Designing a minibinder against DNA polymerase III subunit chi

The target was DNA polymerase III subunit chi from Burkholderiales, with this sequence: MTATRVDFHTQVNDKIHYSCRLIRKARAANCRIIVLIDNQEQAKILDQALWSLSDADFLPHLMLNDPLARHTPILIATEINQDQELPHRDLLLNLSHQVPVNFAEFNRVIEVVAKEERDAAEARLRFRQYQQFGVKPSHTIASTT

The starting binder had this sequence: MRLTPEERQVRFFRAVGATYLELLRVHERYGGTEDDLEEAFDKAQAAVRKPQTPENLEAFRAEIRALMERIKRRA

In silico complex, binder last:
């Protein structure tokens, strides 16, 4: 059985900007992405950021619950339920405070952790949750660019 | 009111995106092929790499409209 790889990217200044950089890299590698984010307000900010990037990459995206979700390589969700259809399994990009119960269906999970102590403390809980599921997460301090 | 270069780019990219999503709706309704989706994606990718002018946006929209009509005729 192939185990899901979990990577924590910590000390992030701007989660949205950093996530857009990760999404561009993943799309250049032909990975299809689901982004889990805390709420609709943050999802709208990510949506705007993905349409506004200056690197001349076409990054079509929809919400995971859109009837046409399978037709875009980038999906945004505010929750992922156990029975949720997952059209993409390459990468889960987790900007939320949760570990979805079905995270192991993905080939890779990237956890994005901000500098703020509250976010870092919550991320340490998720790190331990992954360990309890038998995963050995990696840890990388984010680039500041 | 004049738009900044950044605002013009956002409007251009969102317009390209909106046109592509319109094609996705036609594809789903009329039973397009994966080749149709690949063609549309490639045209959109090319469009975002061109100068962000009304002329280039309309040229892209015309290409996508032609593809949508082709999908509908095959249905």
């Amino acid at each position: 059985m192939t185990a899901t790889r979990v990577d924590f990217h910590t000390q992030v200044n701007d989660k949205i900007h950093y996530s857009c950089r990760l999404i561009r890299k993943a799309r250049a590698a032909n990975c299809r992405i689901i982004v889990l984010i805390d709420n609709q307000e943050q999802a709208k900010i990510l949506d705007q950021a993905l349409w506004s990037l200056s690197d001349a990459d076409f990054l079509p995206h929809l919400m995971l619950n859109d009837p046409l979700a399978r037709h875009t390589p980038i999906l945004i969700a505010t929750e992922i339920n156990q029975d949720q259809e997952l059209p993409h399994r390459d990468l889960l990009l987790n900007l939320s405070h949760q570990v979805p119960v079905n995270f192991a269906e993905f080939n890779r999970v990237i956890e994005v952790v901000a500098k703020e102590e509250r976010d870092a403390a919550e991320a340490r809980l998720r790190f331990r949750q992954y360990q309890q599921f038998g995963v050995k997460p990696s840890h990388t301090i984010a680039s500041t660019t | 009111m004049r738009l900044t270069p950044e605002e013009r780019q956002v409007r251009f990219f969102r317009a390209v995106g909106a046109t592509y999503l319109e094609l996705l709706r036609v594809h789903e309704r009329y039973g397009g092929t994966e080749d149709d989706l690949e063609e549309a994606f490639d045209k959109a990718q090319a469009a975002v790499r061109k100068p962000q002018t009304p002329e280039n946006l309309e040229a892209f929209r015309a290409e996508i409209r032609a593809l949508m009509e082709r999908i509908k005729r095959r249905a």

Every structure and binding outcome here was predicted from a model, and none was measured.

Round 1. We began by changing phenylalanine 13 to methionine in the binder's first helix, where the ring lay against the target's Trp51. The change was predicted to enhance affinity, and this became the parent sequence. Met13 kept the Trp51 contact, although the binder's Arg49 lost a salt bridge to the target's Asp57. A flexible, nonpolar chain may have fitted against the tryptophan more comfortably than a rigid ring.

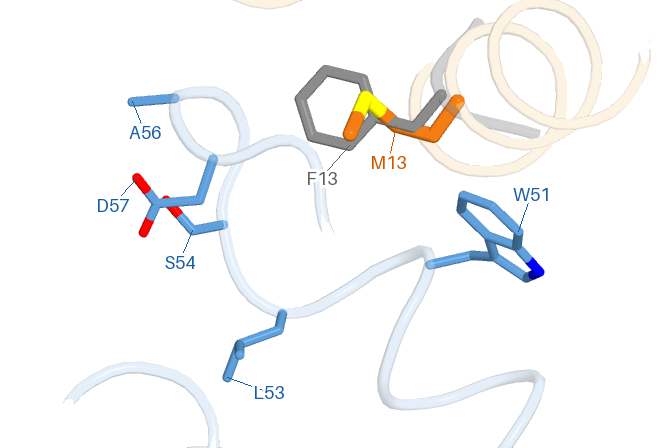
Phenylalanine 13 to methionine near Trp51 and Asp57, with the old side chain in gray, the new one in orange and target residues in blue. Each close-up shows one of several predicted models, with close polar atoms joined by dashes; the description keeps to bonds found in a majority of the models.

Round 2. Next came glutamine 9 to histidine. On the target, the glutamine hydrogen-bonded to the Ser52 backbone and touched Asp55. This binder was expected to bind about as avidly as the parent sequence, which we kept. His9 preserved the hydrogen bond and rested on Ser52 instead of Asp55, apparently an even trade.

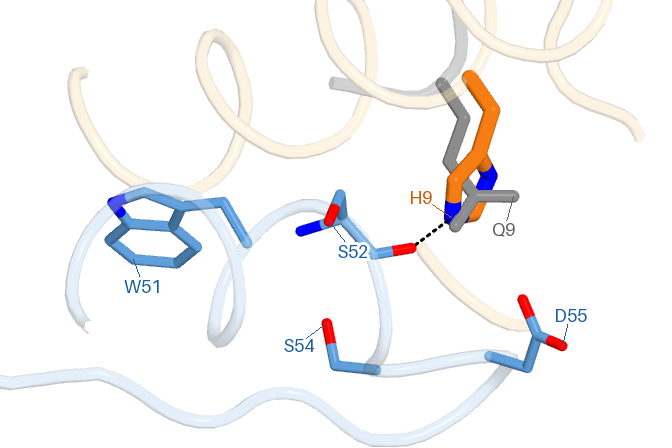
Glutamine 9 to histidine, with the target's Ser52 and Asp55.

Round 3. We changed glutamate 28 to lysine. This first-helix glutamate had three partners on the target: it leaned on Leu68, formed a salt bridge with Arg70 and hydrogen-bonded to His71. Predicted affinity turned out far lower, and the change was dropped. Lys28 still touched Leu68 and found the Pro67 backbone, but lost both earlier polar links. Placing a positive charge near Arg70 was probably unfavorable.

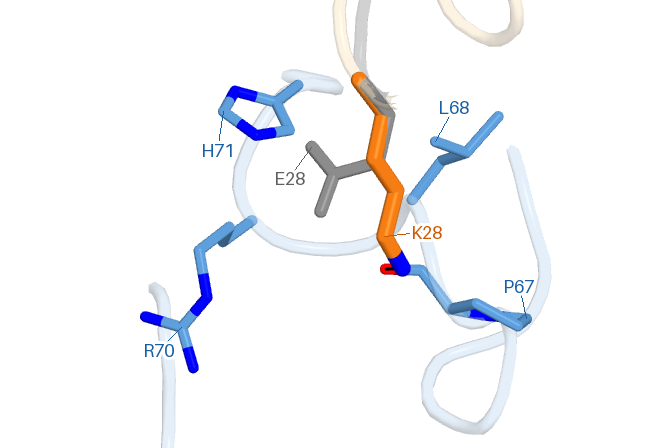
Glutamate 28 to lysine, with the target's Pro67, Leu68, Arg70 and His71.

Round 4. In the second helix we changed arginine 49 to phenylalanine. The arginine lay against the target's Ala56 and hydrogen-bonded to its backbone. The model marked this as strongly affinity-reducing, so the arginine stayed. Phe49 touched Ala56 without the hydrogen bond. An uncharged ring was likely a poor match for a loop carrying Asp55 and Asp57.

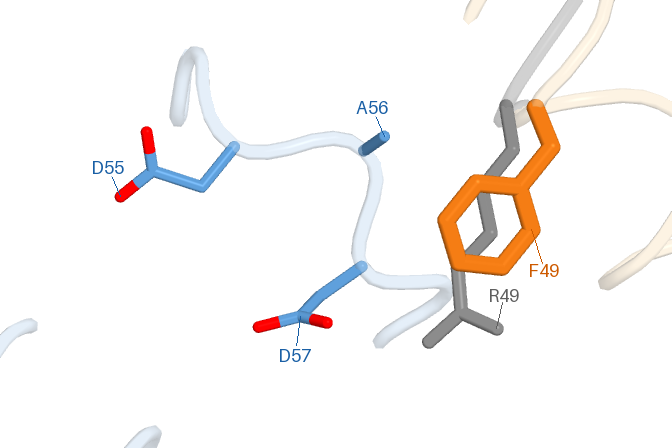
Arginine 49 to phenylalanine, with the target's Asp55, Ala56 and Asp57.

Round 5. One helical turn away, we changed glutamine 45 to tyrosine. The glutamine packed against the target's Phe58 and hydrogen-bonded to its backbone. This binder was predicted to bind far less avidly than the parent sequence and was set aside. Tyr45 only grazed Ala56 and Phe58, and the binder's Arg14 lost a hydrogen bond to the target's Gln48. The ring seemed unable to approach the loop as the slender amide had.

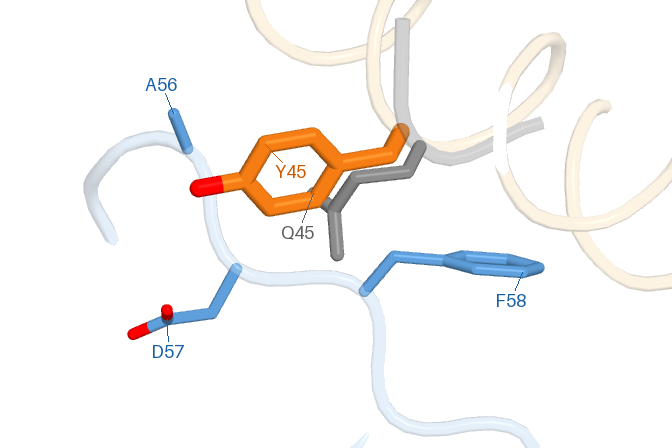
Glutamine 45 to tyrosine, with the target's Ala56, Asp57 and Phe58.

Round 6. We then changed methionine 13 to lysine, at the position resting on the target's Trp51. Computed affinity came out lower, and we kept methionine. Lys13 still reached Trp51 and even added hydrogen bonds to the backbone of the target's Ser54 and Asp57. These may not have repaid the cost of drawing a charged group out of water.

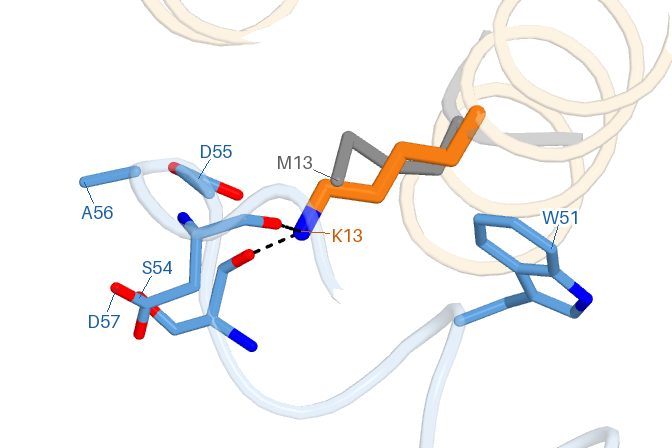
Methionine 13 to lysine, with the target's Trp51, Ser54 and Asp57.

Round 7. We changed glutamate 6 to serine, early in the first helix, where the glutamate had no lasting contact with the target. The prediction was affinity-neutral, and the parent sequence stood. Ser6 found no steady partner either, which probably explained the indifference. Elsewhere, the binder's Leu37 met the target's His71, while Arg14 lost its bond to the target's Gln48.

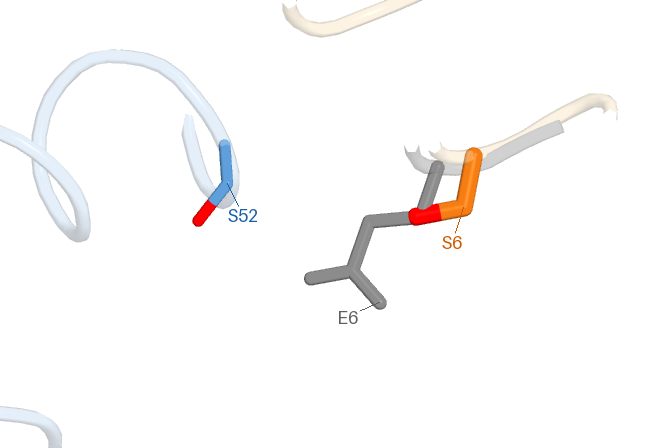
Glutamate 6 to serine, with the target's Ser52.

Round 8. Next was arginine 14 to glycine. On the target, this arginine formed a salt bridge with Asp47, hydrogen-bonded to Gln48 and lay against Trp51. The resulting binder was expected to bind less tightly than the parent sequence, so it went no further. Gly14 made none of those contacts. Their loss was the likely cause, perhaps compounded by glycine's tendency to loosen a helix.

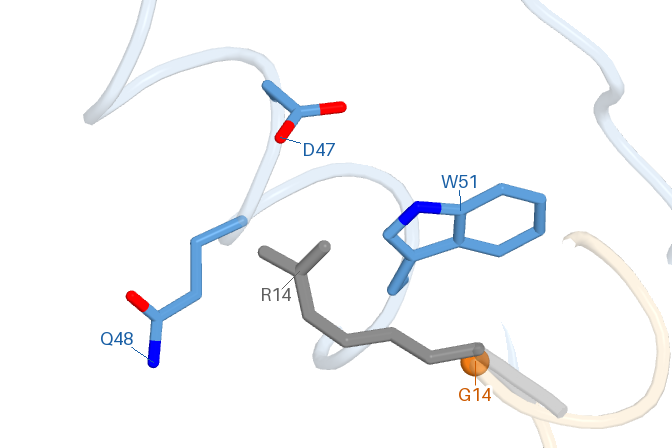
Arginine 14 to glycine, with the target's Asp47, Gln48 and Trp51.

Round 9. We changed glutamine 45 to threonine, again replacing the side chain that held the target's Phe58 by packing and a backbone hydrogen bond. Modelled affinity fell, and glutamine remained. Thr45 scarcely reached Phe58. Taken with the tyrosine result, this suggested that the position needed both length and flexibility.

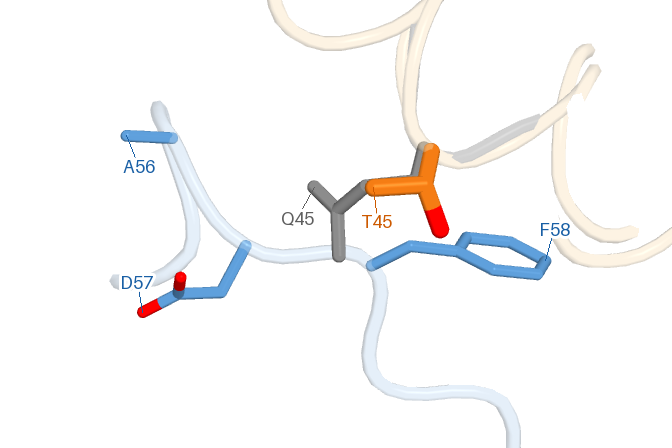
Glutamine 45 to threonine, with the target's Ala56, Asp57 and Phe58.

Round 10. Two changes came together: glutamine 9 to histidine and glutamate 28 to valine. The glutamine contacted the target's Ser52 and Asp55, and the glutamate its Leu68, Arg70 and His71. The pair was predicted to enhance affinity, and both entered the parent sequence. His9 behaved as in round 2. Val28 gave up the polar links but packed against Leu68 and His71, and the binder's Leu24 also reached Leu68. Better nonpolar packing may have helped, but valine was never tested alone, so the gain belonged to the pair.

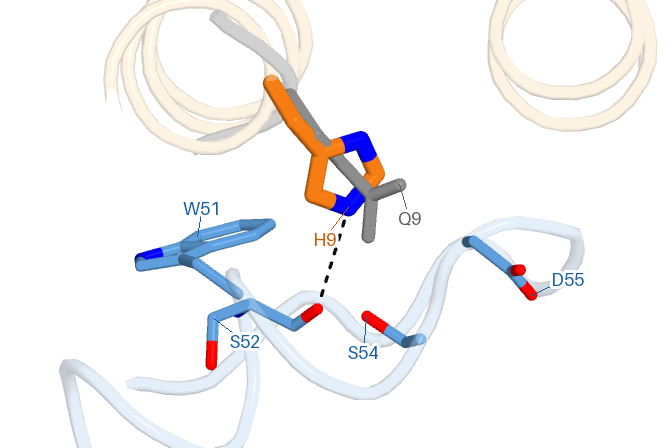
Glutamine 9 to histidine, with the target's Trp51, Ser52 and Asp55.

Round 11. On this new background we repeated glutamine 45 to tyrosine. The glutamine now simply rested on the target's Phe58. This binder was predicted to bind less avidly than the parent sequence and was discarded. Tyr45 hydrogen-bonded to the backbone of the target's Asp55, and the binder shifted position. Its Met13 and Arg14 both left Trp51, which its Leu21 now touched. Accommodating the ring apparently disturbed contacts on the other helix.

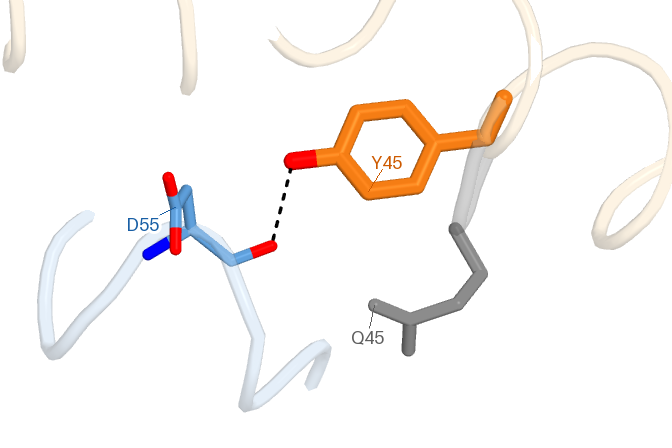
Glutamine 45 to tyrosine near the target's Asp55, with the old binder laid onto the new pose.

Round 12. We changed valine 48 to tryptophan in the second helix, where the valine nestled against the target's Ala56, Asp57 and Phe58. Predicted affinity turned out lower, and valine stayed. Trp48 touched Trp51, Asp57 and Phe58 and hydrogen-bonded to the Ser54 and Asp57 backbone, while the binder's Val10 lost the target's Ser52. The added contacts did not explain the decline, though the large ring may have crowded the site.

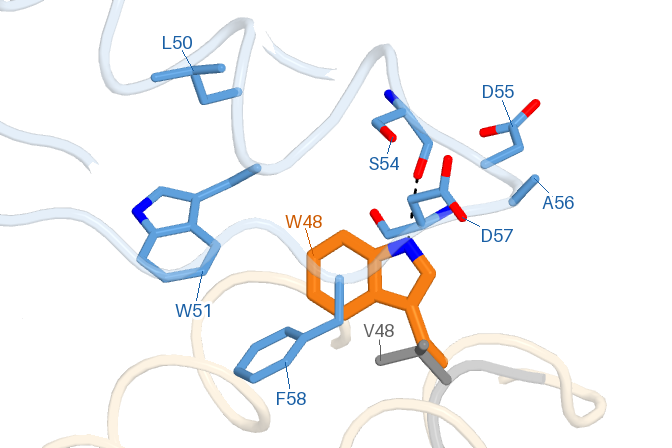
Valine 48 to tryptophan, with the target's Trp51, Ser54, Ala56, Asp57 and Phe58.

Round 13. Next door, we changed arginine 49 to tryptophan. At this stage the arginine only leaned on the target's Ala56. The model marked the change as affinity-reducing, and we left it behind. Trp49 touched Ala56 and hydrogen-bonded to its backbone, but the binder's Gln45 lost the target's Phe58. Both aromatic replacements had now fared worse, suggesting that this acidic loop preferred a flexible, positive side chain.

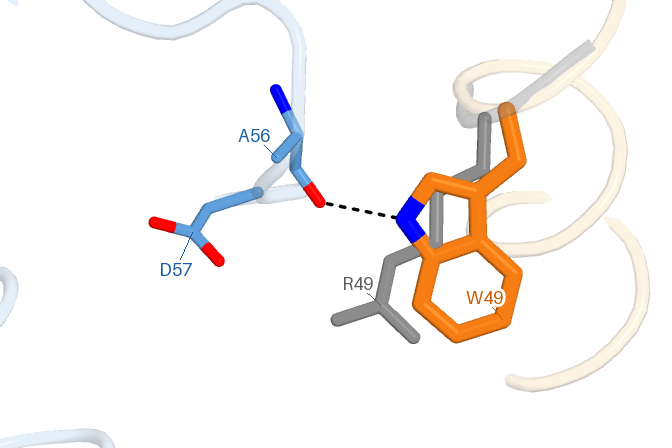
Arginine 49 to tryptophan, with the target's Ala56 and Asp57.

Round 14. We combined methionine 1 to glycine with valine 28 to glutamate. The methionine had no steady partner, while the valine sat against the target's Leu68 and His71. This binder was expected to bind about as avidly as the parent sequence, which we retained. Gly1 made no lasting contact. Glu28 recovered its links to Arg70 and His71, while the binder's Leu24 lost Leu68. Polar bonds and nonpolar packing seemed roughly interchangeable here, a further reason not to credit round 10 to valine alone.

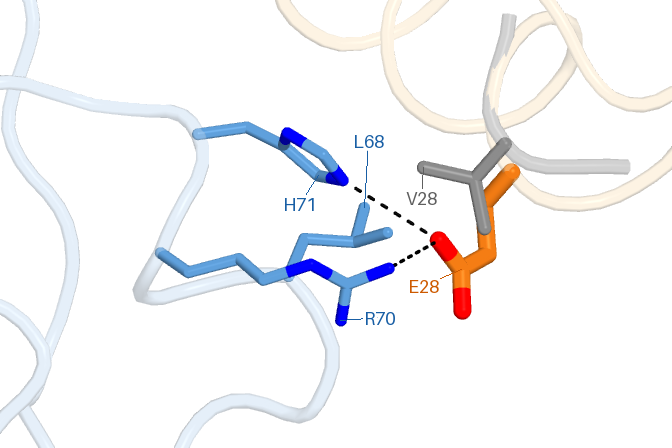
Valine 28 to glutamate, with the target's Leu68, Arg70 and His71.

Round 15. We changed glycine 17 to asparagine in the first helix, where the glycine only brushed the target's Trp51 and Phe58. Computed affinity came out higher, and this became the parent sequence. Asn17 packed against both rings, probably filling a gap. Elsewhere, the binder's Glu6, Val10 and Gln45 gained contacts with the target's Ser52, Trp51 and Asp57, respectively. Its His9 lost the Ser52 hydrogen bond, and its Arg25 and Val28 left Leu68.

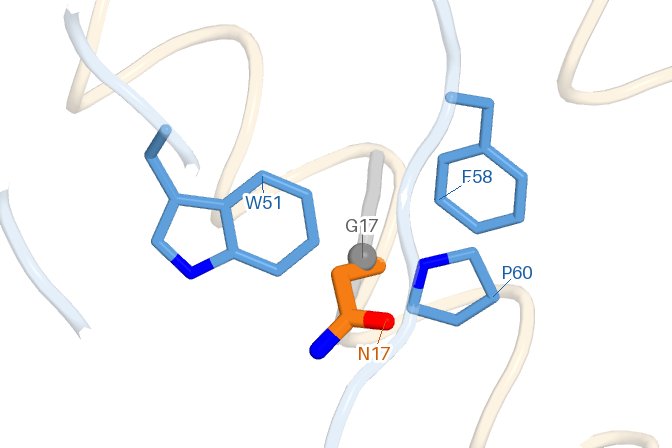
Glycine 17 to asparagine, with the target's Trp51, Phe58 and Pro60.

Round 16. We changed alanine 44 to valine, a second-helix position lying against the target's Phe58. The prediction was strongly affinity-reducing, so alanine stayed. Val44 still touched Phe58, and a few contacts formed elsewhere, but the binder's Tyr20 and Phe41 both lost the target's Pro60, and its Gln45 lost Asp57. The branched side chain probably wedged apart a close fit.

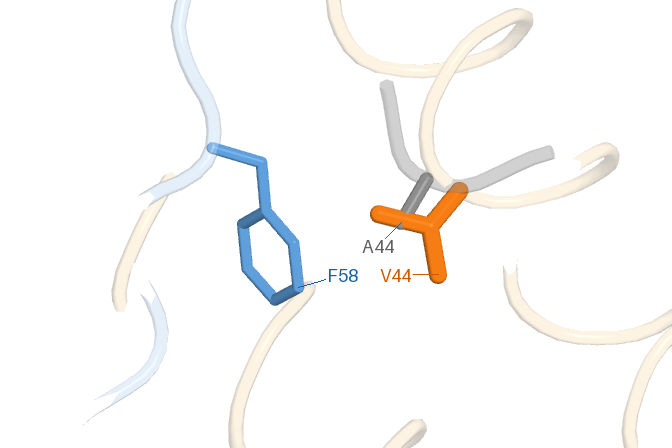
Alanine 44 to valine, with the target's Phe58.

The best design overall came from round 15 and carried His9, Met13, Asn17 and Val28. It had a confidently modelled interface and was predicted to bind far better than the starting binder.

Its sequence was: MRLTPEERHVRFMRAVNATYLELLRVHVRYGGTEDDLEEAFDKAQAAVRKPQTPENLEAFRAEIRALMERIKRRA

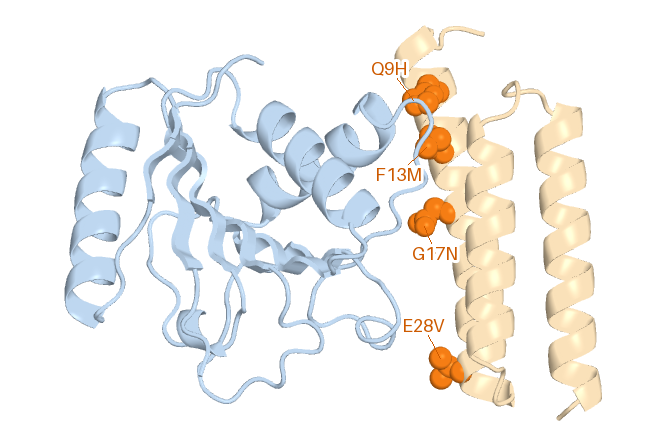
The final complex, with the target in pale blue, the binder in pale orange and side chains that differ from the start as orange spheres.

So what did this target want? The predictions favored a close fit around its two aromatic residues, Trp51 and Phe58. Against Trp51, the binder used Val10, a flexible, nonpolar Met13, and Arg14, which also reached the target's Asp47 and Gln48. A modest side chain at position 17, asparagine here, spanned both rings. The binder's Val16, Tyr20, Phe41, Ala44 and Val48 enclosed Phe58, with alanine favored at 44 and a compact side chain at 48. Along the target's acidic loop, the models preferred the binder's long, flexible Gln45 and positive Arg49.

At the edges, the binder's Leu21 and Leu24 covered the target's Leu62, Leu68 and His71, although neither leucine was varied. Position 9 accepted glutamine or histidine, and position 28 glutamate or valine.

The predictions argued against lysine at binder positions 13 and 28, glycine at 14, extra bulk at 44 and 48, tyrosine or threonine at 45, and aromatic rings at 49. Added hydrogen bonds did not guarantee better predicted binding, and extra bulk helped only where there seemed to be room for it.